The bacterial malonyl-CoA O-methyltransferase BioC poses a problem of mixed chemistry. Its binding site sets aromatic and aliphatic side chains among acids, bases and backbone polar groups, so a binder has to cover greasy surface while accommodating the charges beside it. The starting design is a helical minibinder of 66 residues. All structures and binding effects described here are computed, not measured.

Target sequence: MKENQYDDSHFFEQYSHFPRSVEGLSAAGEWHALKALLPDFRGKRVLDLGCGFGWHCRYAAEQGAAQVMGIDLSEKMLAQAEVRNPHPVITYRRAAIEDLDLPDGSFDVVLSSLALHYVEDLGQVCRMVYRLLTPGGAFVLSCEHPVFTARGDQEWYRDGEGNILHWPVDRYFDEGARTAHFLGCDVTKYHRTLTSDVGALLKAGFVLTDLVEPRPDPRLMDVPGMADELRRPMMLILSGRKPE

Starting binder: VAKFADELQMAFGSGSPRLRRFDRAFDRVLETGDREDEEFQEAKEDLLEIRPAFREPMEEFIALFD

Predicted starting complex, target first:
């Protein structure tokens, strides 16, 4: 229900300070670390693999990217991306990451946030990204950490009272599919060792430029449950550069 | 879908009681179709009291299951 004109204007001003653009990404727990690794977007051609609602695409566009392409498999996610994060330089395209057929050397920056643990063959993706990047181009990705994916059930070990005791790591060298149930879905993720995650970039030809195991965002440390995230890494961020 | 699930786990902690409550209530709503289910709405609002910035992304996520 709409109130009077003044109240609507004031509400809009206050609401526009909430994270619907950059601050929406700031609400994501890994963004503070991922952002620090991203290159300057001004004038760049940017590809976002697994773009979801398009928050990173919008960020790149607002930072001056010349072109942004967001790729996701979900038509519903992309429909929301078009509504929530439109921009004249952004194109959203439905495709599986593994099946992209794009011209060699057509991007300056490729990023992928929280998507590549759903892809079985990371090596294939890294080789494709290497081909798509111009020399000197950057690839920055975040995915679930091998410590987090190894056992795969996403469950803390607890005592009989439900208190968290520790995070079990098991089957670490048994790479492959893991299934967990969360938010109405059985989700298949692919566990890889740290050697395999880093090695995929190196074998594709990248110079590794950074490896980060993000800590929880300091602004979230008073959120109940966040202190336990200091007990094991959930996320891995890797960045690489295609040689000149 | 799965990317938003990861974001929630990072924002609240994968062992969060509030997140586990929401997850269970979400299963119930998917089985019944009742988005006005009291437990689901309470679990959702409990999360959003901690992280109000997630309201819009969460409503967008929930709408994917219509």
């Amino acid at each position: 229900m709409k109130e009077n004109q003044y109240d609507d204007s004031h509400f809009f001003e206050q609401y526009s300070h909430f994270p619907r653009s950059v601050e929406g990404l700031s609400a994501a727990g890994e963004w503070h670390a991922l952002k620090a690794l991203l290159p300057d977007f001004r004038g760049k051609r940017v590809l976002d693999l697994g773009c979801g609602f398009g928050w990173h695409c919008r960020y790149a566009a607002e930072q001056g990217a010349a072109q942004v392409m967001g790729i996701d498999l979900s038509e519903k996610m992309l429909a929301q991306a078009e509504v929530r994060n439109p921009h004249p330089v952004i194109t959203y395209r439905r495709a599986a990451i593994e099946d992209l057929d794009l011209p060699d050397g057509s991007f300056d920056v490729v990023l992928s946030s929280l998507a590549l643990h759903y892809v079985e063959d990371l090596g294939q993706v890294c080789r494709m990204v290497y081909r798509l990047l111009t020399p000197g181009g950057a690839f920055v990705l975040s995915c679930e950490h091998p410590v987090f994916t190894a056992r795969g059930d996403q469950e803390w070990y607890r005592d009989g009272e439900g208190n968290i005791l520790h995070w079990p790591v098991d089957r670490y060298f048994d790479e492959g599919a893991r299934t967990a149930h969360f938010l109405g879905c059985d989700v298949t993720k692919y566990h890889r060792t740290l050697t395999s995650d880093v090695g995929a970039l190196l074998k594709a030809g990248f110079v590794l430029t950074d490896l980060v195991e993000p800590r929880p965002d300091p602004r979230l440390m008073d959120v109940p449950g966040m202190a336990d995230e200091l007990r094991r890494p959930m996320m891995l961020i890797l960045s690489g550069r295609k040689p000149e | 879908v799965a990317k938003f699930a990861d974001e929630l786990q990072m924002a609240f902690g994968s062992g969060s009681p509030r997140l586990r409550r929401f997850d269970r209530a979400f299963d119930r709503v998917l089985e019944t179709g009742d988005r006005e289910d009291e437990e689901f709405q309470e679990a959702k609002e409990d999360l959003l009291e901690i992280r109000p910035a997630f309201r819009e992304p969460m409503e967008e996520f929930i709408a994917l299951f219509d």

Each trial edits the reference, meaning the best design so far, and is compared with it.

## Trial 1: A5E

Predicted binding by the A5E variant resembles that of the reference. Ala5, in the binder's first helix, rests against target Phe182. Glutamate keeps that contact, and adds a hydrogen bond to target Gln154 and a salt bridge to target Lys189. However, binder Asp6 loses its hydrogen bond to target Tyr118, so gains and losses may cancel. The edit is not kept.

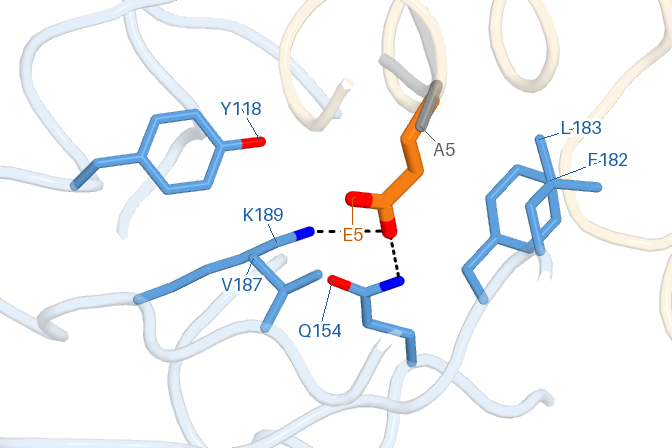
A5E, with the old side chain in gray, the new one in orange, and target residues including Gln154, Phe182 and Lys189 in blue. Only one of the repeated predictions is pictured each time, with dashes for its possible hydrogen bonds; the discussion ignores those that don't recur across predictions.

## Trial 2: F61Q

For this binder, F61Q is predicted to be binding-neutral. Phe61, in the binder's fourth helix, lies against target Leu183, whereas glutamine only grazes target Phe53 and Met77. The aromatic contact appears dispensable, but removing it gains nothing, and the phenylalanine stays.

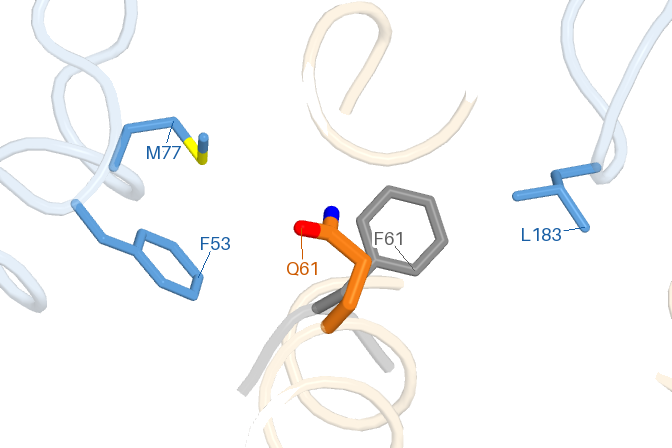
F61Q with target Phe53, Met77 and Leu183.

## Trial 3: G15A, D23E, E60R, F65I

Our model estimates that G15A, D23E, E60R and F65I together leave binding about the same. Binder Ala15 gains contact with target Trp156 and Asp228. Binder Arg60 reaches target Phe53 and Gln80, but turns a salt bridge with target Arg84 into a pairing of like charges. D23E gives up a hydrogen bond to the backbone of target Leu183, and F65I loses contact with target Cys185. These effects may offset one another, and none of the edits is kept.

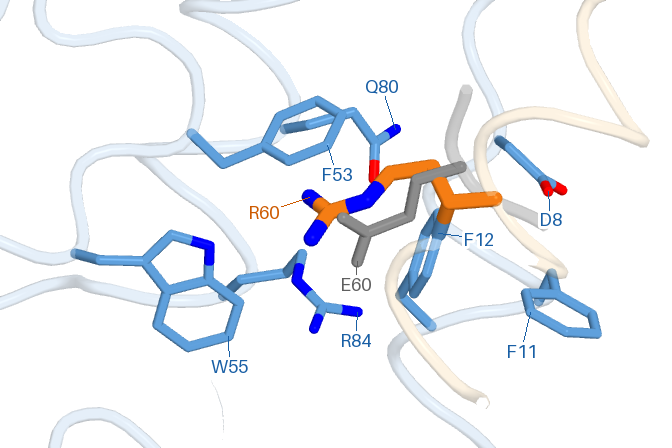
E60R with target Phe53, Gln80 and Arg84.

## Trial 4: R20Y

Owing to R20Y, the modelled complex weakens. Arg20, in the binder's second helix, sits near target Arg158, so removing its charge might seem helpful. The tyrosine cannot be placed reliably, however, and the contacts do not explain the loss. Arginine stays.

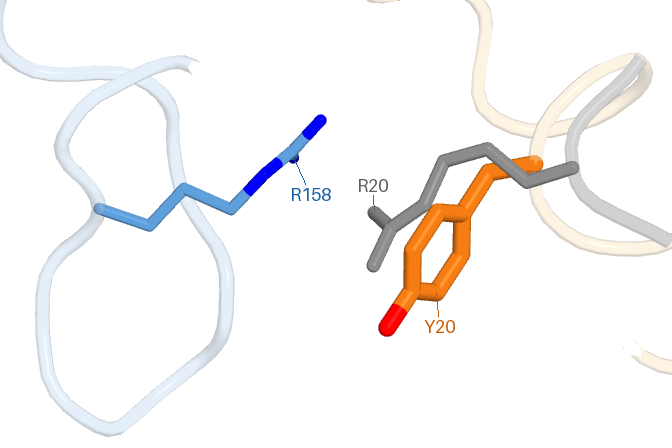
R20Y with target Arg158.

## Trial 5: E7K

Note on E7K: predicted binding stays put. Glu7, in the binder's first helix, touches target Ala28. The longer lysine also reaches the target's Leu25, Trp55 and Leu114, and hydrogen-bonds to its backbone at Ser26 and Ala28. Meanwhile, binder Ala2 and Asp6 both lose hydrogen bonds to target Tyr118, which may erase the benefit. The reference is unchanged.

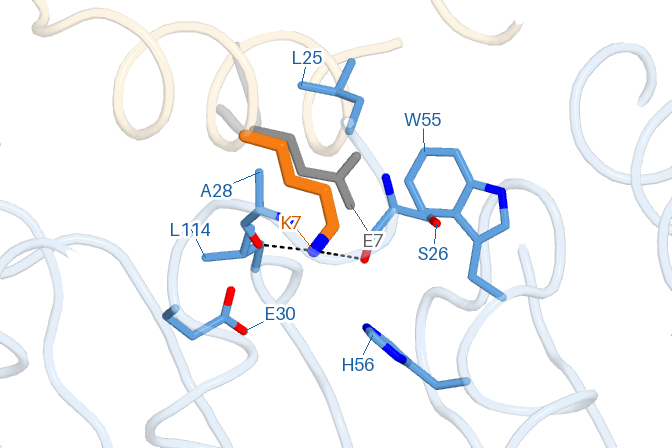
E7K with target Leu25, Ser26, Ala28, Trp55 and Leu114.

## Trial 6: A5S, E56R, E60V, L64Y

The form carrying A5S, E56R, E60V and L64Y is expected to grip the target about as tightly as the reference. The binder's fourth helix gives up salt bridges to target Arg20 and Arg84, while its new Val60 meets target Phe18, Phe53 and Gln80. Binder Tyr64 still touches target Lys76, without the former backbone hydrogen bond, and binder Ser5 remains on target Phe182. Nonpolar contact may make up for the lost ion pairs. The set is not carried forward.

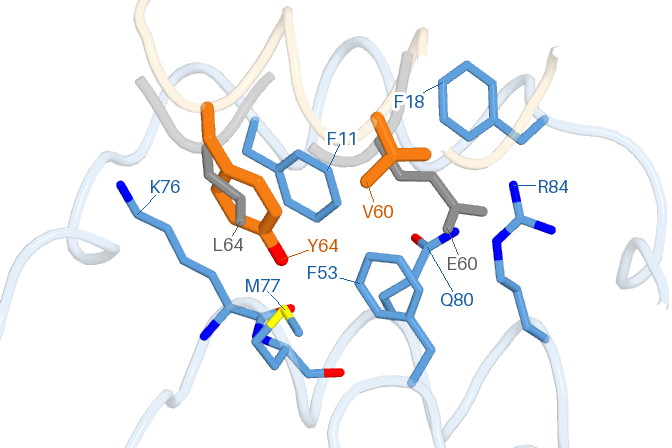
L64Y and E60V with target Phe18, Phe53, Lys76, Gln80 and Arg84.

## Trial 7: D23V

Computed binding by the D23V variant is similar to that of the reference. In the binder's second helix, Asp23 touches target Phe182 and hydrogen-bonds to the backbone of target Leu183. Valine preserves only the packing. The hydrogen bond may be worth little once the cost of stripping water from a carboxylate is paid. Aspartate is retained.

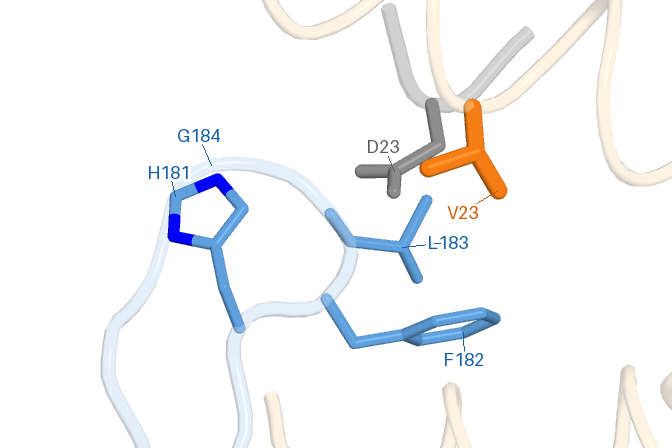
D23V with target His181, Phe182, Leu183 and Gly184.

## Trial 8: G15W

For this binder, G15W is predicted to hinder binding. Gly15 lies in a binder loop that brushes the target's Trp156, Arg158, Ile164 and Glu229. The tryptophan has no dependable modelled position, so the cause is uncertain. Since alanine was tolerated among the edits of trial 3, excess bulk is more plausible than a strict need for glycine. The edit is dropped.

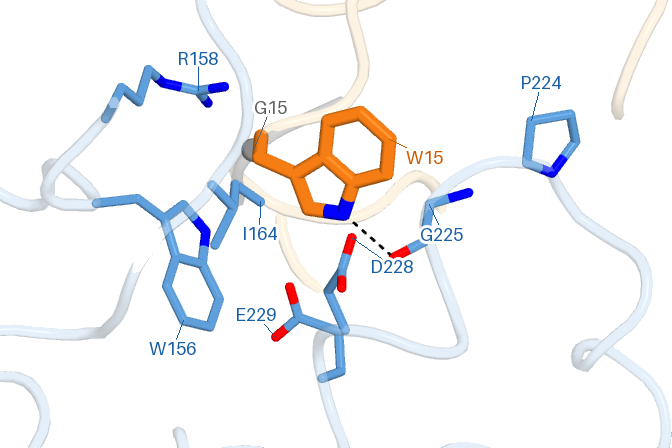
G15W with target Trp156, Arg158, Ile164 and Glu229.

## Trial 9: Q9K, R18Q

Our model estimates that Q9K and R18Q together boost binding. In the binder's first helix, Lys9 keeps glutamine's contacts with target Phe182 and Met234 and adds a hydrogen bond to target Gln154, despite lying near target Lys189. Lysine may suit this spot because it offers a nonpolar stem and a hydrogen-bonding tip. In the second helix, binder Arg18 has no lasting contact, while Gln18 skims target Pro224. Neither edit is tested alone, and both enter the new reference.

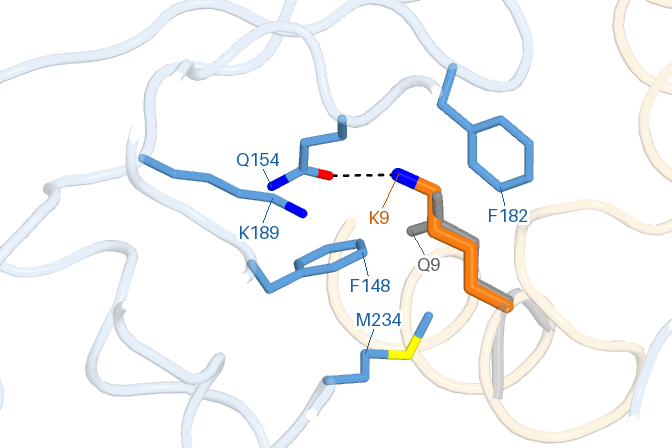
Q9K with target Gln154, Phe182, Lys189 and Met234.

## Trial 10: E60A

Owing to E60A, the complex is predicted to strengthen. Binder Glu60 forms a salt bridge with target Arg84, whereas alanine nestles against both that arginine and target Phe53. Along the same helix, binder Glu56 and Pro57 gain contact with target Trp55, and binder Leu64 with target Met77.

A small side chain may let the helix settle closer. Arginine and valine also reached target Phe53 without a net gain, although accompanying edits blur that comparison. E60A joins the reference.

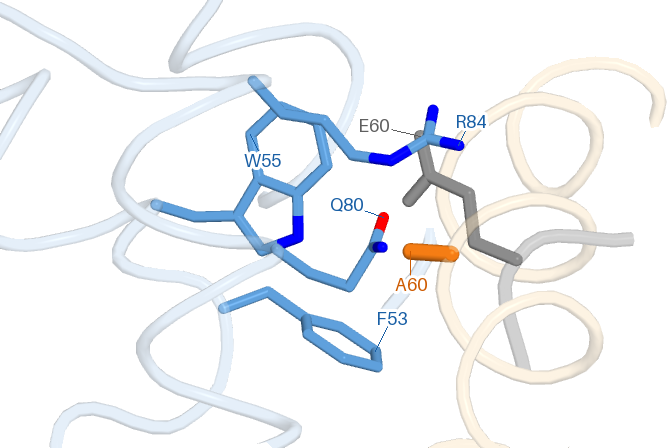
E60A with target Phe53, Trp55, Gln80 and Arg84.

## Trial 11: D6L

Note on D6L: computed binding goes down. Asp6, in the binder's first helix, hydrogen-bonds to target His117 and Tyr118 and pairs with target Lys189. Leucine fits against the target's Leu114, Glu144 and Met235 but can make none of those polar bonds. The network apparently outweighs any repulsion between the aspartate and target Glu144. The edit is dropped.

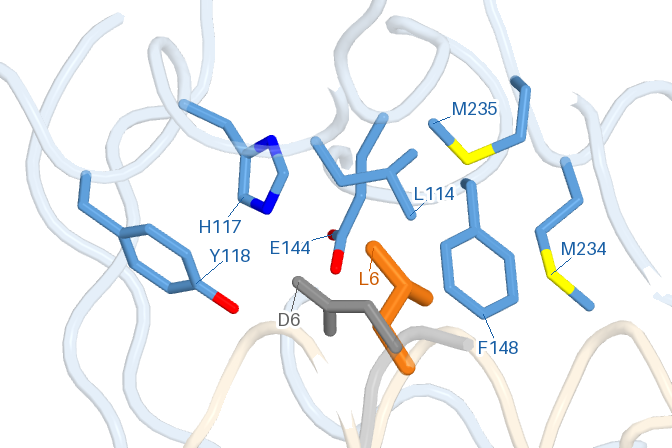
D6L with target Leu114, His117, Tyr118, Glu144 and Met235.

## Trial 12: R20W, D23E, F26V, E59D

The form carrying R20W, D23E, F26V and E59D is expected to grip the target less tightly. Binder Trp20 finds no consistent partner. Binder Glu23 again lacks the hydrogen bond to target Leu183, and binder Val26 offers that leucine a smaller side chain than phenylalanine does. E59D exchanges a salt bridge with target Arg84 for a backbone hydrogen bond. No single edit can be blamed, though an aromatic at binder position 20 also fared poorly in trial 4. None is kept.

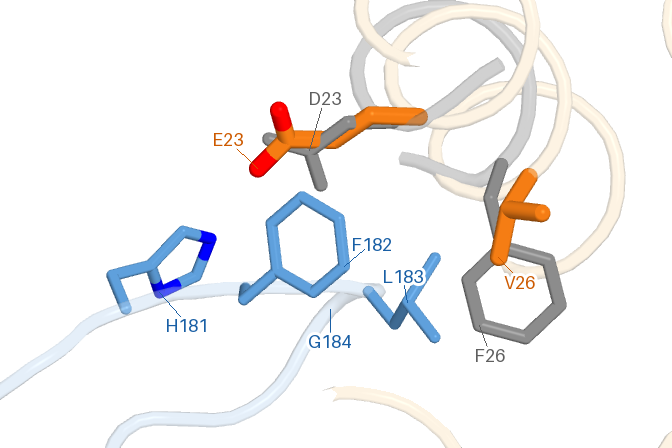
D23E and F26V with target His181, Phe182, Leu183 and Gly184.

## Trial 13: D6K, K9R, L30P, P57T

Predicted binding by the variant with D6K, K9R, L30P and P57T trails far behind that of the reference. Binder Lys6 pairs with target Glu144, but loses the hydrogen bonds to target His117 and Tyr118 and faces a like charge in target Lys189. Binder Arg9 keeps the bond to target Gln154 but leaves target Met234, and P57T shifts contact from target Trp55 to Phe53.

L30P loses contact with target Gly184, and proline, which lacks a backbone NH, may also distort the second helix. Several edits could contribute to the large loss, and all are discarded.

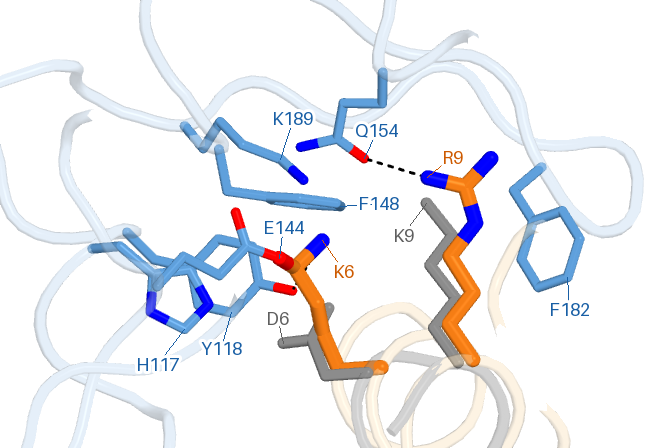
D6K and K9R with target His117, Tyr118, Glu144, Gln154 and Lys189.

## Trial 14: F22Y, A63Q

For this binder, F22Y with A63Q is modelled as binding-neutral. Binder Tyr22 leans on target Leu183 as phenylalanine does, and binder position 63 only grazes target Gln80 with either side chain. The added polar groups find no hydrogen-bond partner on the target, which may explain the lack of change. The reference stands.

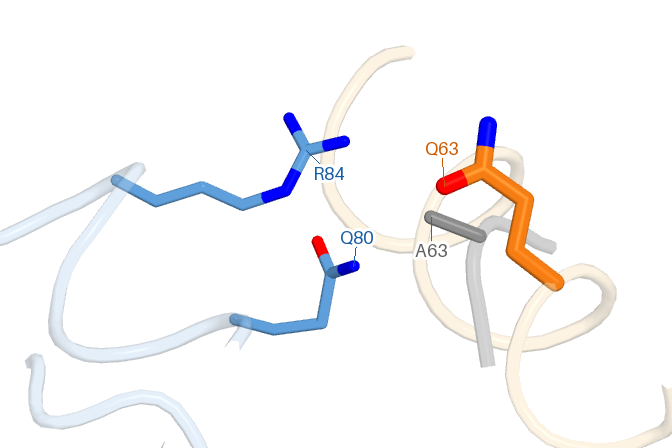
A63Q with target Gln80 and Arg84.

## Trial 15: V1M, A2L, A5E, E31R

Our model estimates that V1M, A2L, A5E and E31R together boost binding. At the binder's N-terminus, Met1 lies against target Met77, which valine scarcely reaches. Binder Leu2 keeps the packing and backbone hydrogen bond with target Tyr118 and extends to target Val187. Binder Glu5 pairs with target Lys189, though close to target Glu144, while binder position 31 makes no lasting contact before or after.

A5E alone was neutral on the starting design, which hints that the larger nonpolar residues help, but no variant isolates them. All four edits are kept.

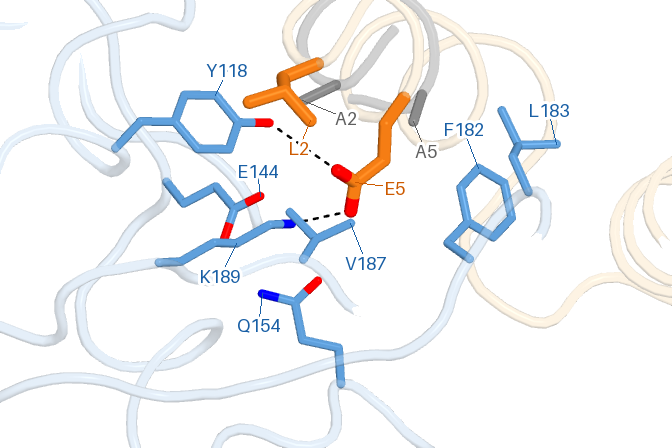
A5E and A2L with target Tyr118, Glu144, Phe182, Val187 and Lys189.

## The resulting design

The best design overall carries V1M, A2L, A5E, Q9K, R18Q, E31R and E60A. It is predicted to bind far better than the start, and its interface is modelled with confidence.

Final binder: MLKFEDELKMAFGSGSPQLRRFDRAFDRVLRTGDREDEEFQEAKEDLLEIRPAFREPMEAFIALFD

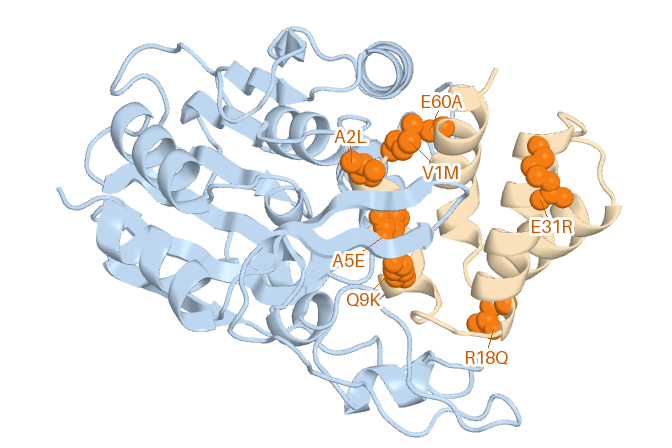
The whole final complex, with the target in pale blue, the binder in pale orange, and side chains that differ from the start as orange spheres.

## What the target wants

The predictions favor a first helix that combines polar anchors with nonpolar packing. The clearest preference is for aspartate at binder position 6, facing the target's His117, Tyr118 and Lys189. Binder Lys3 bonds to the target backbone at Gly50 and Ser113, and binder Met10 covers target Met234 and Met235, though neither is varied. Binder Met1, Leu2, Glu5 and Lys9 are favored as members of combined edits.

The second helix covers target Phe182 and Leu183, largely through the hydrophobic binder residues Leu19, Phe22 and Phe26. On the fourth helix, the predictions prefer alanine at position 60, against target Phe53, to a salt-bridging glutamate.

They disfavor leucine at binder position 6, tryptophan at 15 and aromatics at 20. Lysine at 6 and proline at 30 are also suspect, on the evidence of a combined edit. New polar bonds bring no predicted gain in the trials where hydrogen bonds to target Tyr118 are lost, so the favored approach is to add close packing while preserving that network.